# Nanobody substitutions against a DNA breaking-rejoining protein

The target is a DNA breaking-rejoining protein from Xanthomonadales.

Target sequence: MAVLLAMAGTASAADPACKTNFKQEGKFMTGRSFTTFDTVPGVNVSTAYKRIYAEGTKSGLRVASSDEKAGVISFEQPNGGVDFTGAKATLPWNVVIEAQGKKDVKITVTKTTPGGFSTSTDFQITSMCAVIDAAR

Starting nanobody, numbered sequentially along the chain: EVQLVESGGGLVQPGGSLRLSCAASGFTFSDFGFSWVRQAPGKGLEWVSYINENGGDINYADSVKGRFTISRDNSKNTLYLQMNSLRAEDTASYYCARMSNEGVPEVVWGQGTLVTVSS

The structures and binding changes here all come from computational prediction, not measurement.

## The CDR loops

Would you expect Met99 to Val with Glu102 to Thr, both in the binder's CDR3, to destabilise the complex? Yes, it is predicted to be far less stable. In the starting design, Met99 rests against the target's Phe84 and Ser118, while Glu102 touches target Phe123 and hydrogen-bonds to Gln124. The shorter, branched replacements may not reach these partners, but the variant has no reliable modelled pose to show it. The starting design remains the current lead.

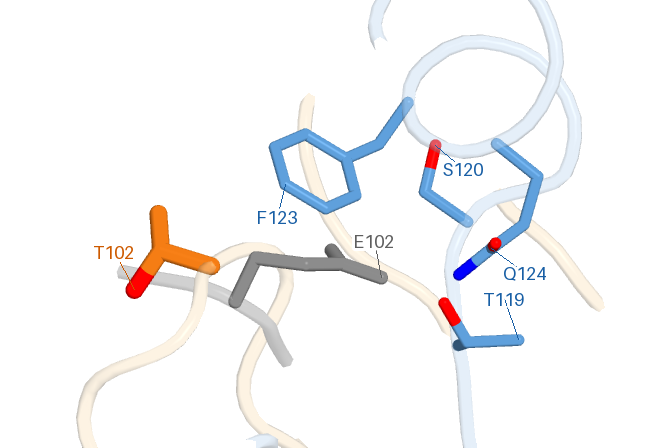
Glu102 to Thr beside target Phe123 and Gln124, with the old side chain gray, the new one orange and the target's residues blue. Each close-up shows one of several predicted models, with close polar atoms joined by dashes; a bond that most other predictions lack is treated as absent in the text.

If the binder carried Phe32 to Ser in CDR1 and Asp57 to Phe in CDR2, would binding get stronger? Yes, it is predicted to strengthen. Binder position 32 has no consistent target contact in either form. Asp57 hydrogen-bonds to the target's Gln24 and forms a salt bridge with its Arg32, whereas Phe57 lies against both. Their flat amide and guanidinium groups may suit an aromatic ring, though this trial cannot separate the substitutions. Both enter the current lead.

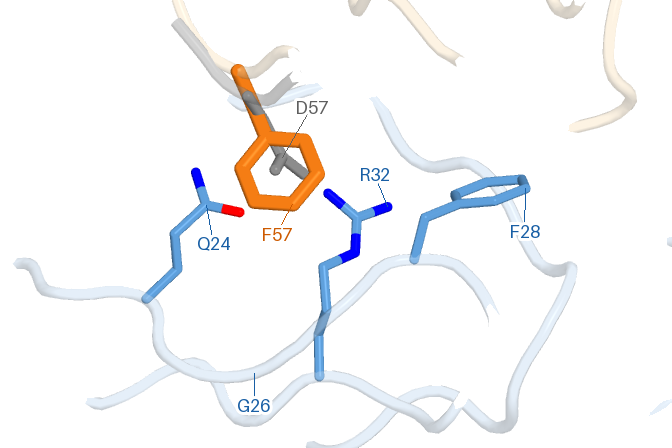
Asp57 to Phe, with target Gln24, Phe28 and Arg32.

Is the effect of Tyr50 to Met in CDR2 and Asn101 to Leu in CDR3 on affinity positive, negative or null? Strongly negative, in the prediction. Tyr50 sits against the target's Phe28 and Ser118 and hydrogen-bonds to the latter, while Asn101 only grazes the target. Losing the tyrosine's ring and hydroxyl is a plausible cause, but the variant cannot be placed with confidence, and Leu101 may contribute. Neither is kept.

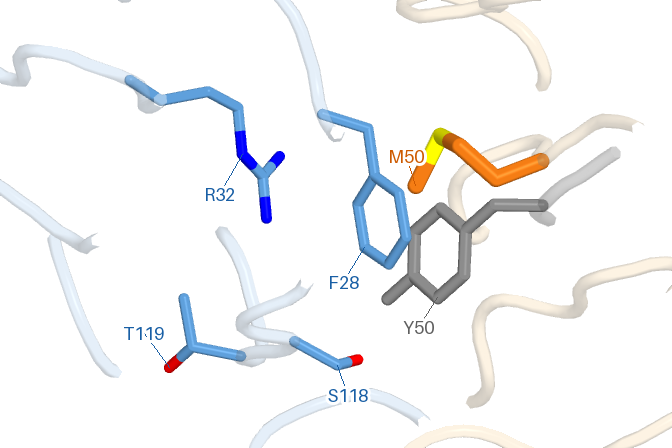
Tyr50 to Met, near target Phe28 and Ser118.

Is Asn59 to Tyr in CDR2, together with Glu102 to Lys, an upgrade? No, it is a large predicted downgrade. Tyr59 gives up the asparagine's hydrogen bond to the backbone of target Phe28 and bonds to target Gln24 and Arg32 instead. Lys102 reverses a charge and loses the glutamate's contacts with target Thr119, Phe123 and Gln124. The binder also shifts, parting its Phe57 from target Arg32 and its Ser100 from target Val82. The new contacts apparently fail to repay these losses, and the current lead stands.

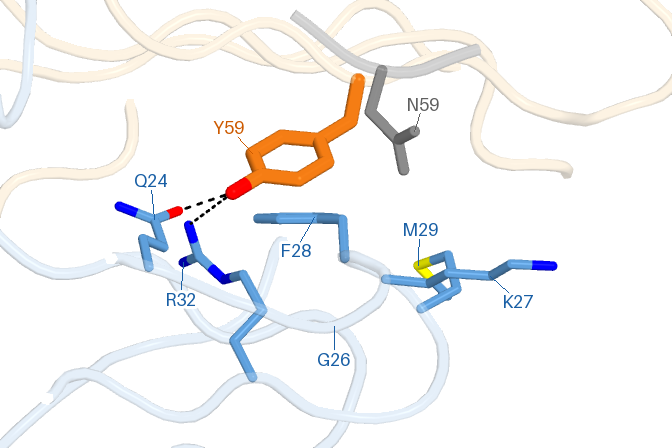
Asn59 to Tyr, among target Gln24, Lys27, Phe28 and Arg32.

Consider Glu53 to Met in CDR2 with Asn101 to Thr. Does the pair raise, lower or preserve binding? It sharply lowers predicted binding. Glu53 lies near the like-charged Asp122 of the target, but it also touches target Ser120 and hydrogen-bonds to the backbone of Thr121. That bond may matter more than relief from repulsion, although no trustworthy pose emerges to test this or to clarify the role of Thr101. Both are dropped.

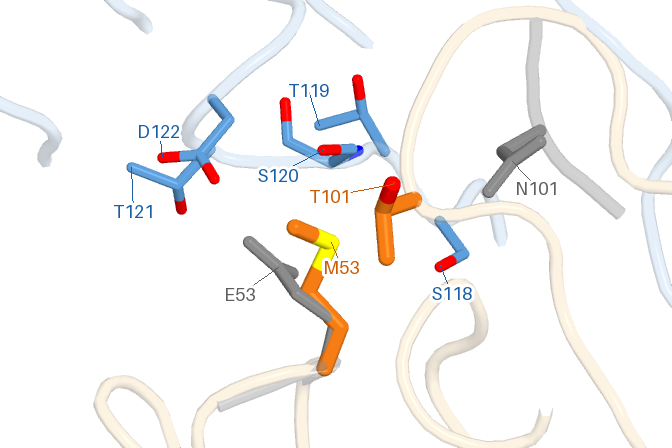
Glu53 to Met and Asn101 to Thr, laid onto the earlier design's pose beside target Ser118 through Asp122.

Is binding worse or better with Phe57 to Ser and, in CDR3, Val107 to His? It is predicted to be much worse. In the current lead, Phe57 covers the target's Gln24 and Arg32, and Val107 leans on target Phe84. Both replacements are more polar and could spoil that packing, but how the variant would sit is uncertain. The current lead is unchanged.

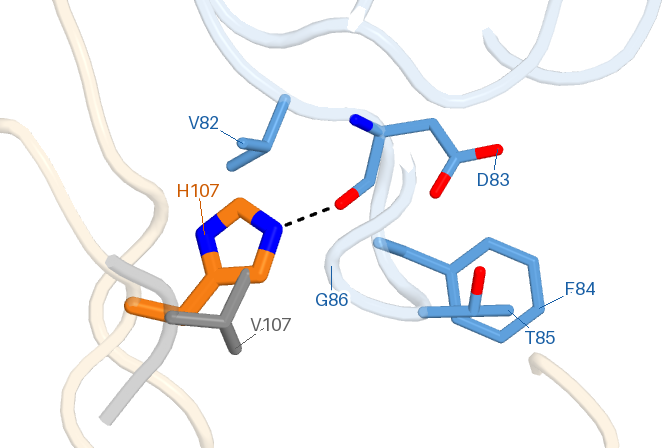
Val107 to His, near target Val82, Phe84 and Thr85.

Would you expect Gly33 to Thr in CDR1 and Ser100 to Phe in CDR3 to destabilise the complex? Yes, its computed stability falls steeply. Thr33 and the backbone of Phe100 gain hydrogen bonds to the target's Ser118. Phe100 still touches target Val82 but lacks the serine's bond to that residue's backbone. These contacts do not readily explain so large a loss, though added bulk might strain the loops. Neither substitution is retained.

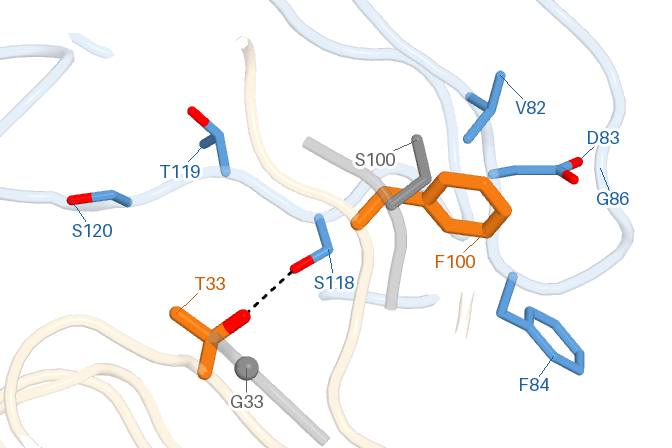
Ser100 to Phe and Gly33 to Thr, with target Val82, Phe84 and Ser118.

If the binder carried only Phe57 to Asp, would binding get stronger? No, it is expected to weaken greatly. Asp57 recovers its hydrogen bond to target Gln24 and its salt bridge with target Arg32, and the binder's Asn59 bonds to that arginine again. Because Ser32 stays in the binder, this trial isolates position 57: ring packing seems worth more here than polar bonds, perhaps because aspartate must shed water to make them. Phe57 stays.

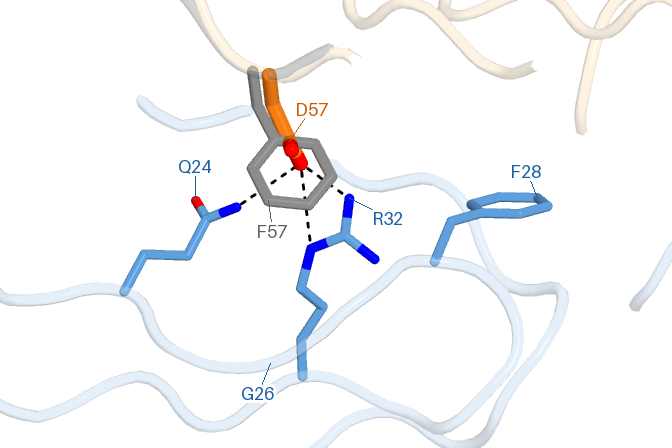
Phe57 to Asp, facing target Gln24 and Arg32.

## Around the target's Phe28, Phe84 and Ser118

Is the effect of Asn59 to Asp with Asn101 to Tyr on affinity positive, negative or null? The predicted effect is positive. Asp59 preserves the packing and backbone hydrogen bond at target Phe28. Where Asn101 only brushes the surface, Tyr101 lies along target Ser118, Thr119 and Ser120, hydrogen-bonding to Ser118 and the Thr119 backbone. Elsewhere, binder Leu45 gains contact with target Phe84, while binder Ser100 lets go of target Val82. The tyrosine's broader reach is a likely contributor, though its share is not isolated. Both substitutions join the current lead.

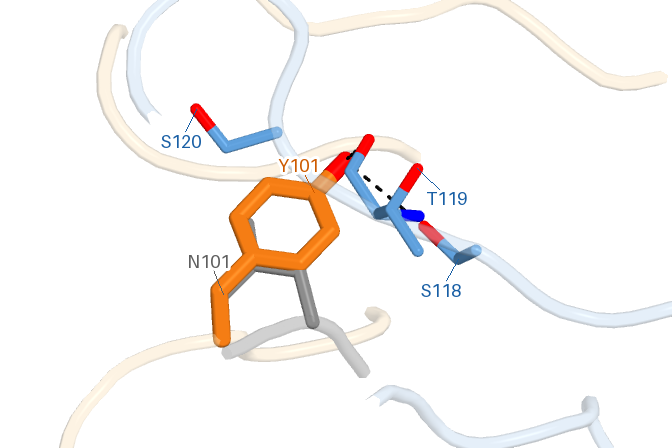
Asn101 to Tyr, alongside target Ser118, Thr119 and Ser120.

Is Met99 to Tyr an upgrade? Yes, it is a predicted upgrade. Both side chains touch the target's Val82, Asp83, Phe84 and Ser118, so the partners alone do not explain the gain. A broad, rigid ring may fill this space better than a flexible chain. Binder Glu53 also loses its backbone hydrogen bond and like-charge encounter with target Asp122, and binder Phe57 leaves target Phe28. Tyr99 is carried forward.

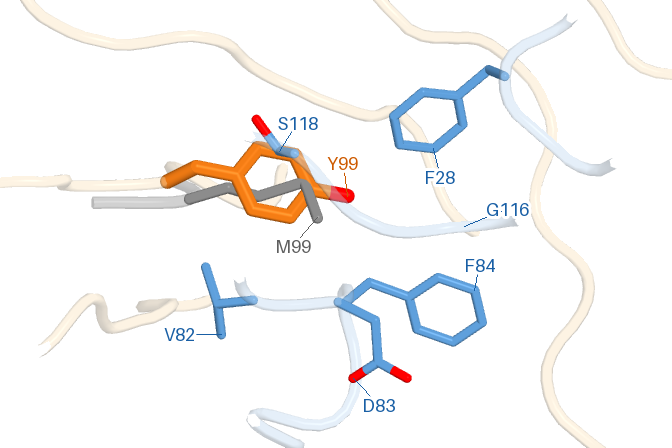
Met99 to Tyr, among target Val82, Asp83, Phe84 and Ser118.

Consider Asp59 to Thr with Tyr101 to Gly. Does this raise, lower or preserve binding? It lowers modelled binding considerably. Thr59 still touches target Phe28 but loses the bond to its backbone and the contact with target Lys27. Gly101, having no side chain, gives up the tyrosine's hold on target Ser118 through Ser120 and merely skims Ser120. Either loss could account for the drop, and the current lead keeps Asp59 and Tyr101.

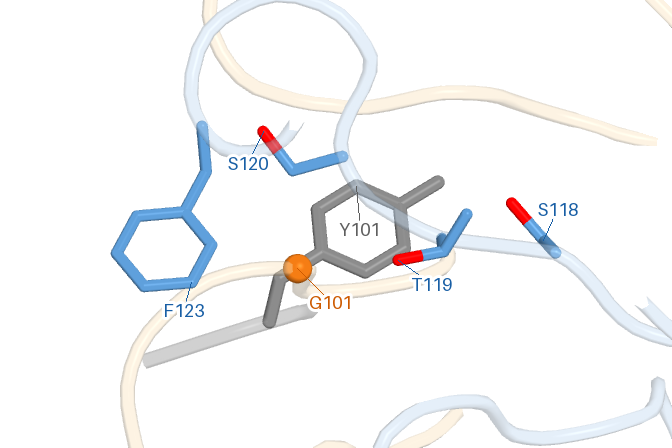
Tyr101 to Gly, with target Ser118, Thr119 and Ser120.

## CDR2 and the surface around the target's Arg32

Is binding worse or better with Asn52 to Leu in CDR2 and Glu106 to Val in CDR3? Worse, by prediction. Asn52 only grazes target Thr121, and Leu52 adds just glancing contacts with target Gln24, Arg32 and Thr119. Binder position 106 hardly reaches target Val82 in either form. The contacts offer no clear cause, though the pair seems to add hydrophobic surface without burying it. Both are set aside.

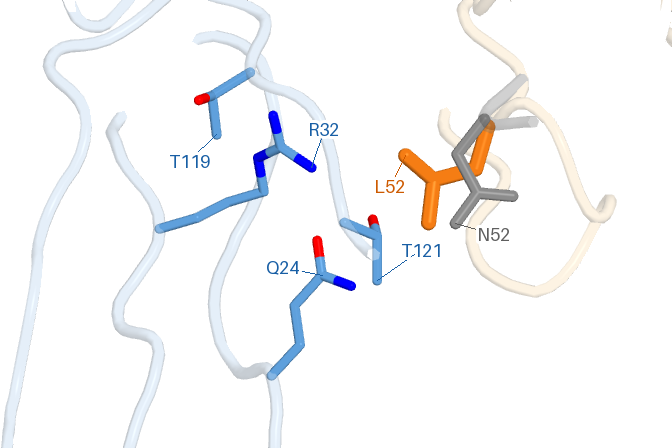
Asn52 to Leu, near target Gln24, Arg32, Thr119 and Thr121.

Would you expect Asn52 to Phe with Phe57 to Tyr to destabilise the complex? Yes, it is predicted to be less stable. Phe52 settles against the target's Gln24, Arg32 and Thr121. Tyr57 keeps the ring's packing and adds hydrogen bonds to the backbone of target Gly26 and Phe28. These gains do not explain the result; possibly the rings crowd each other over the same target residues. The current lead holds.

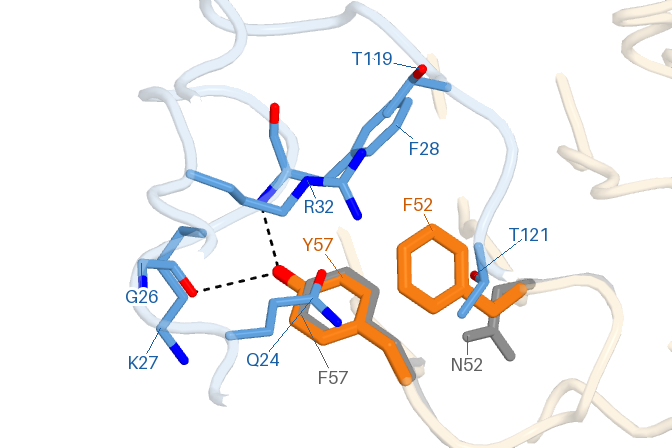
Phe57 to Tyr and Asn52 to Phe, with target Gln24, Gly26, Phe28, Arg32 and Thr121.

If the binder carried Phe57 to Gln and Asp59 to Val, would binding get stronger? No, it is predicted to become far weaker. Gln57 hydrogen-bonds to target Arg32 but loses the ring's packing. Val59 remains against target Phe28, without the backbone bond or the contact with target Lys27. The binder's framework Trp109 also stops resting on target Phe84. The pair appears to put polar and nonpolar groups where each is less useful, and it is not kept.

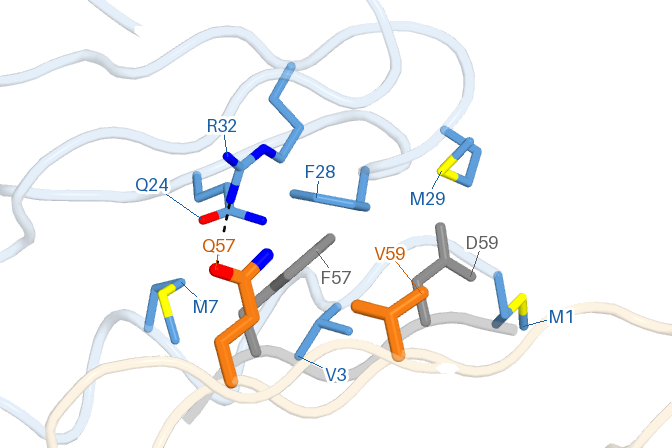
Phe57 to Gln and Asp59 to Val, beside target Gln24, Phe28 and Arg32.

Is the effect of Tyr50 to Ile with Asn52 to Glu on affinity positive, negative or null? About null, as computed. Ile50 keeps contact with target Phe28 but loses Ser118. Glu52 forms a salt bridge with target Arg32 and hydrogen-bonds to target Ser118 and the Thr119 backbone, while binder Asn54 and Gly56 gain hydrogen bonds too. These gains may offset the missing tyrosine. With no clear advantage, the pair is not adopted.

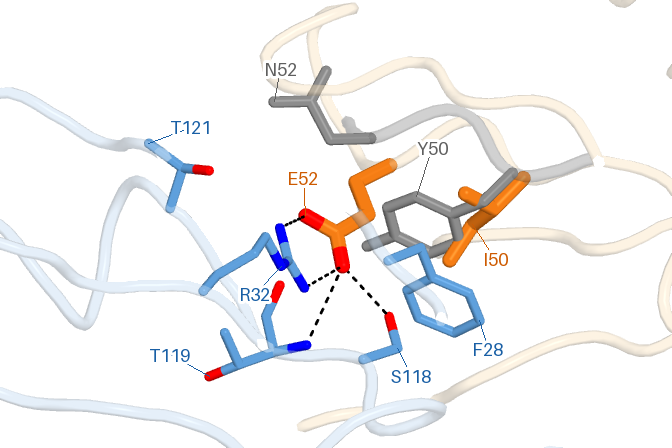
Tyr50 to Ile and Asn52 to Glu, with target Phe28, Arg32, Ser118 and Thr119.

Is Phe57 to Trp with Asp59 to Ile an upgrade? No, the prediction is a large downgrade. Tryptophan may be too bulky for the phenylalanine's place against target Gln24 and Arg32, and an isoleucine side chain cannot hydrogen-bond to the backbone of target Phe28. Without a dependable pose, both explanations stay tentative. Neither substitution is kept.

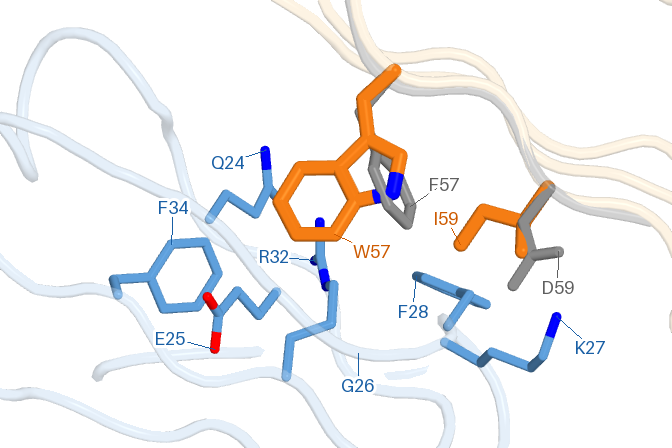
Phe57 to Trp and Asp59 to Ile, laid onto the earlier design's pose near target Gln24, Phe28 and Arg32.

## The whole interface

The best design carries Phe32 to Ser, Asp57 to Phe, Asn59 to Asp, Met99 to Tyr and Asn101 to Tyr. It is predicted to bind far better than the start, with a confidently modelled interface.

Final sequence: EVQLVESGGGLVQPGGSLRLSCAASGFTFSDSGFSWVRQAPGKGLEWVSYINENGGFIDYADSVKGRFTISRDNSKNTLYLQMNSLRAEDTASYYCARYSYEGVPEVVWGQGTLVTVSS

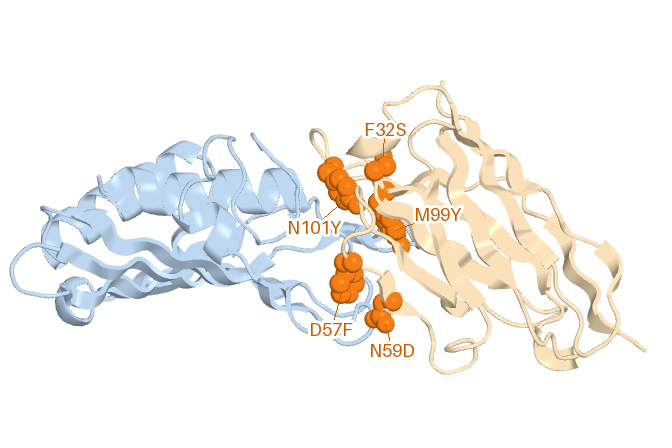
The final complex, with the target pale blue, the binder pale orange and the side chains that differ from the start as orange spheres.

The predictions favor aromatic side chains at binder positions 57, 99 and 101: phenylalanine against target Gln24 and Arg32, tyrosine against target Val82 through Phe84, and tyrosine along target Ser118 through Ser120. Single substitutions support Phe57 and Tyr99, whereas the evidence for Tyr101 comes only from pairs. Position 59 seems to suit a small polar side chain that bonds to the backbone of target Phe28. Binder Trp47 and Tyr50 also meet that phenylalanine, while binder Val37, Leu45, Trp47, Val107 and Trp109 give target Phe84 a hydrophobic seat.

The predictions disfavor aspartate at position 57. Less directly, paired trials argue against valine, isoleucine, threonine or tyrosine at 59, glycine at 101, large hydrophobic residues at 52, added bulk at 33 and 100, and removing Tyr50 without replacing its bond to target Ser118. Overall, they favor well-fitted rings with a few well-placed polar groups over simply adding hydrogen bonds.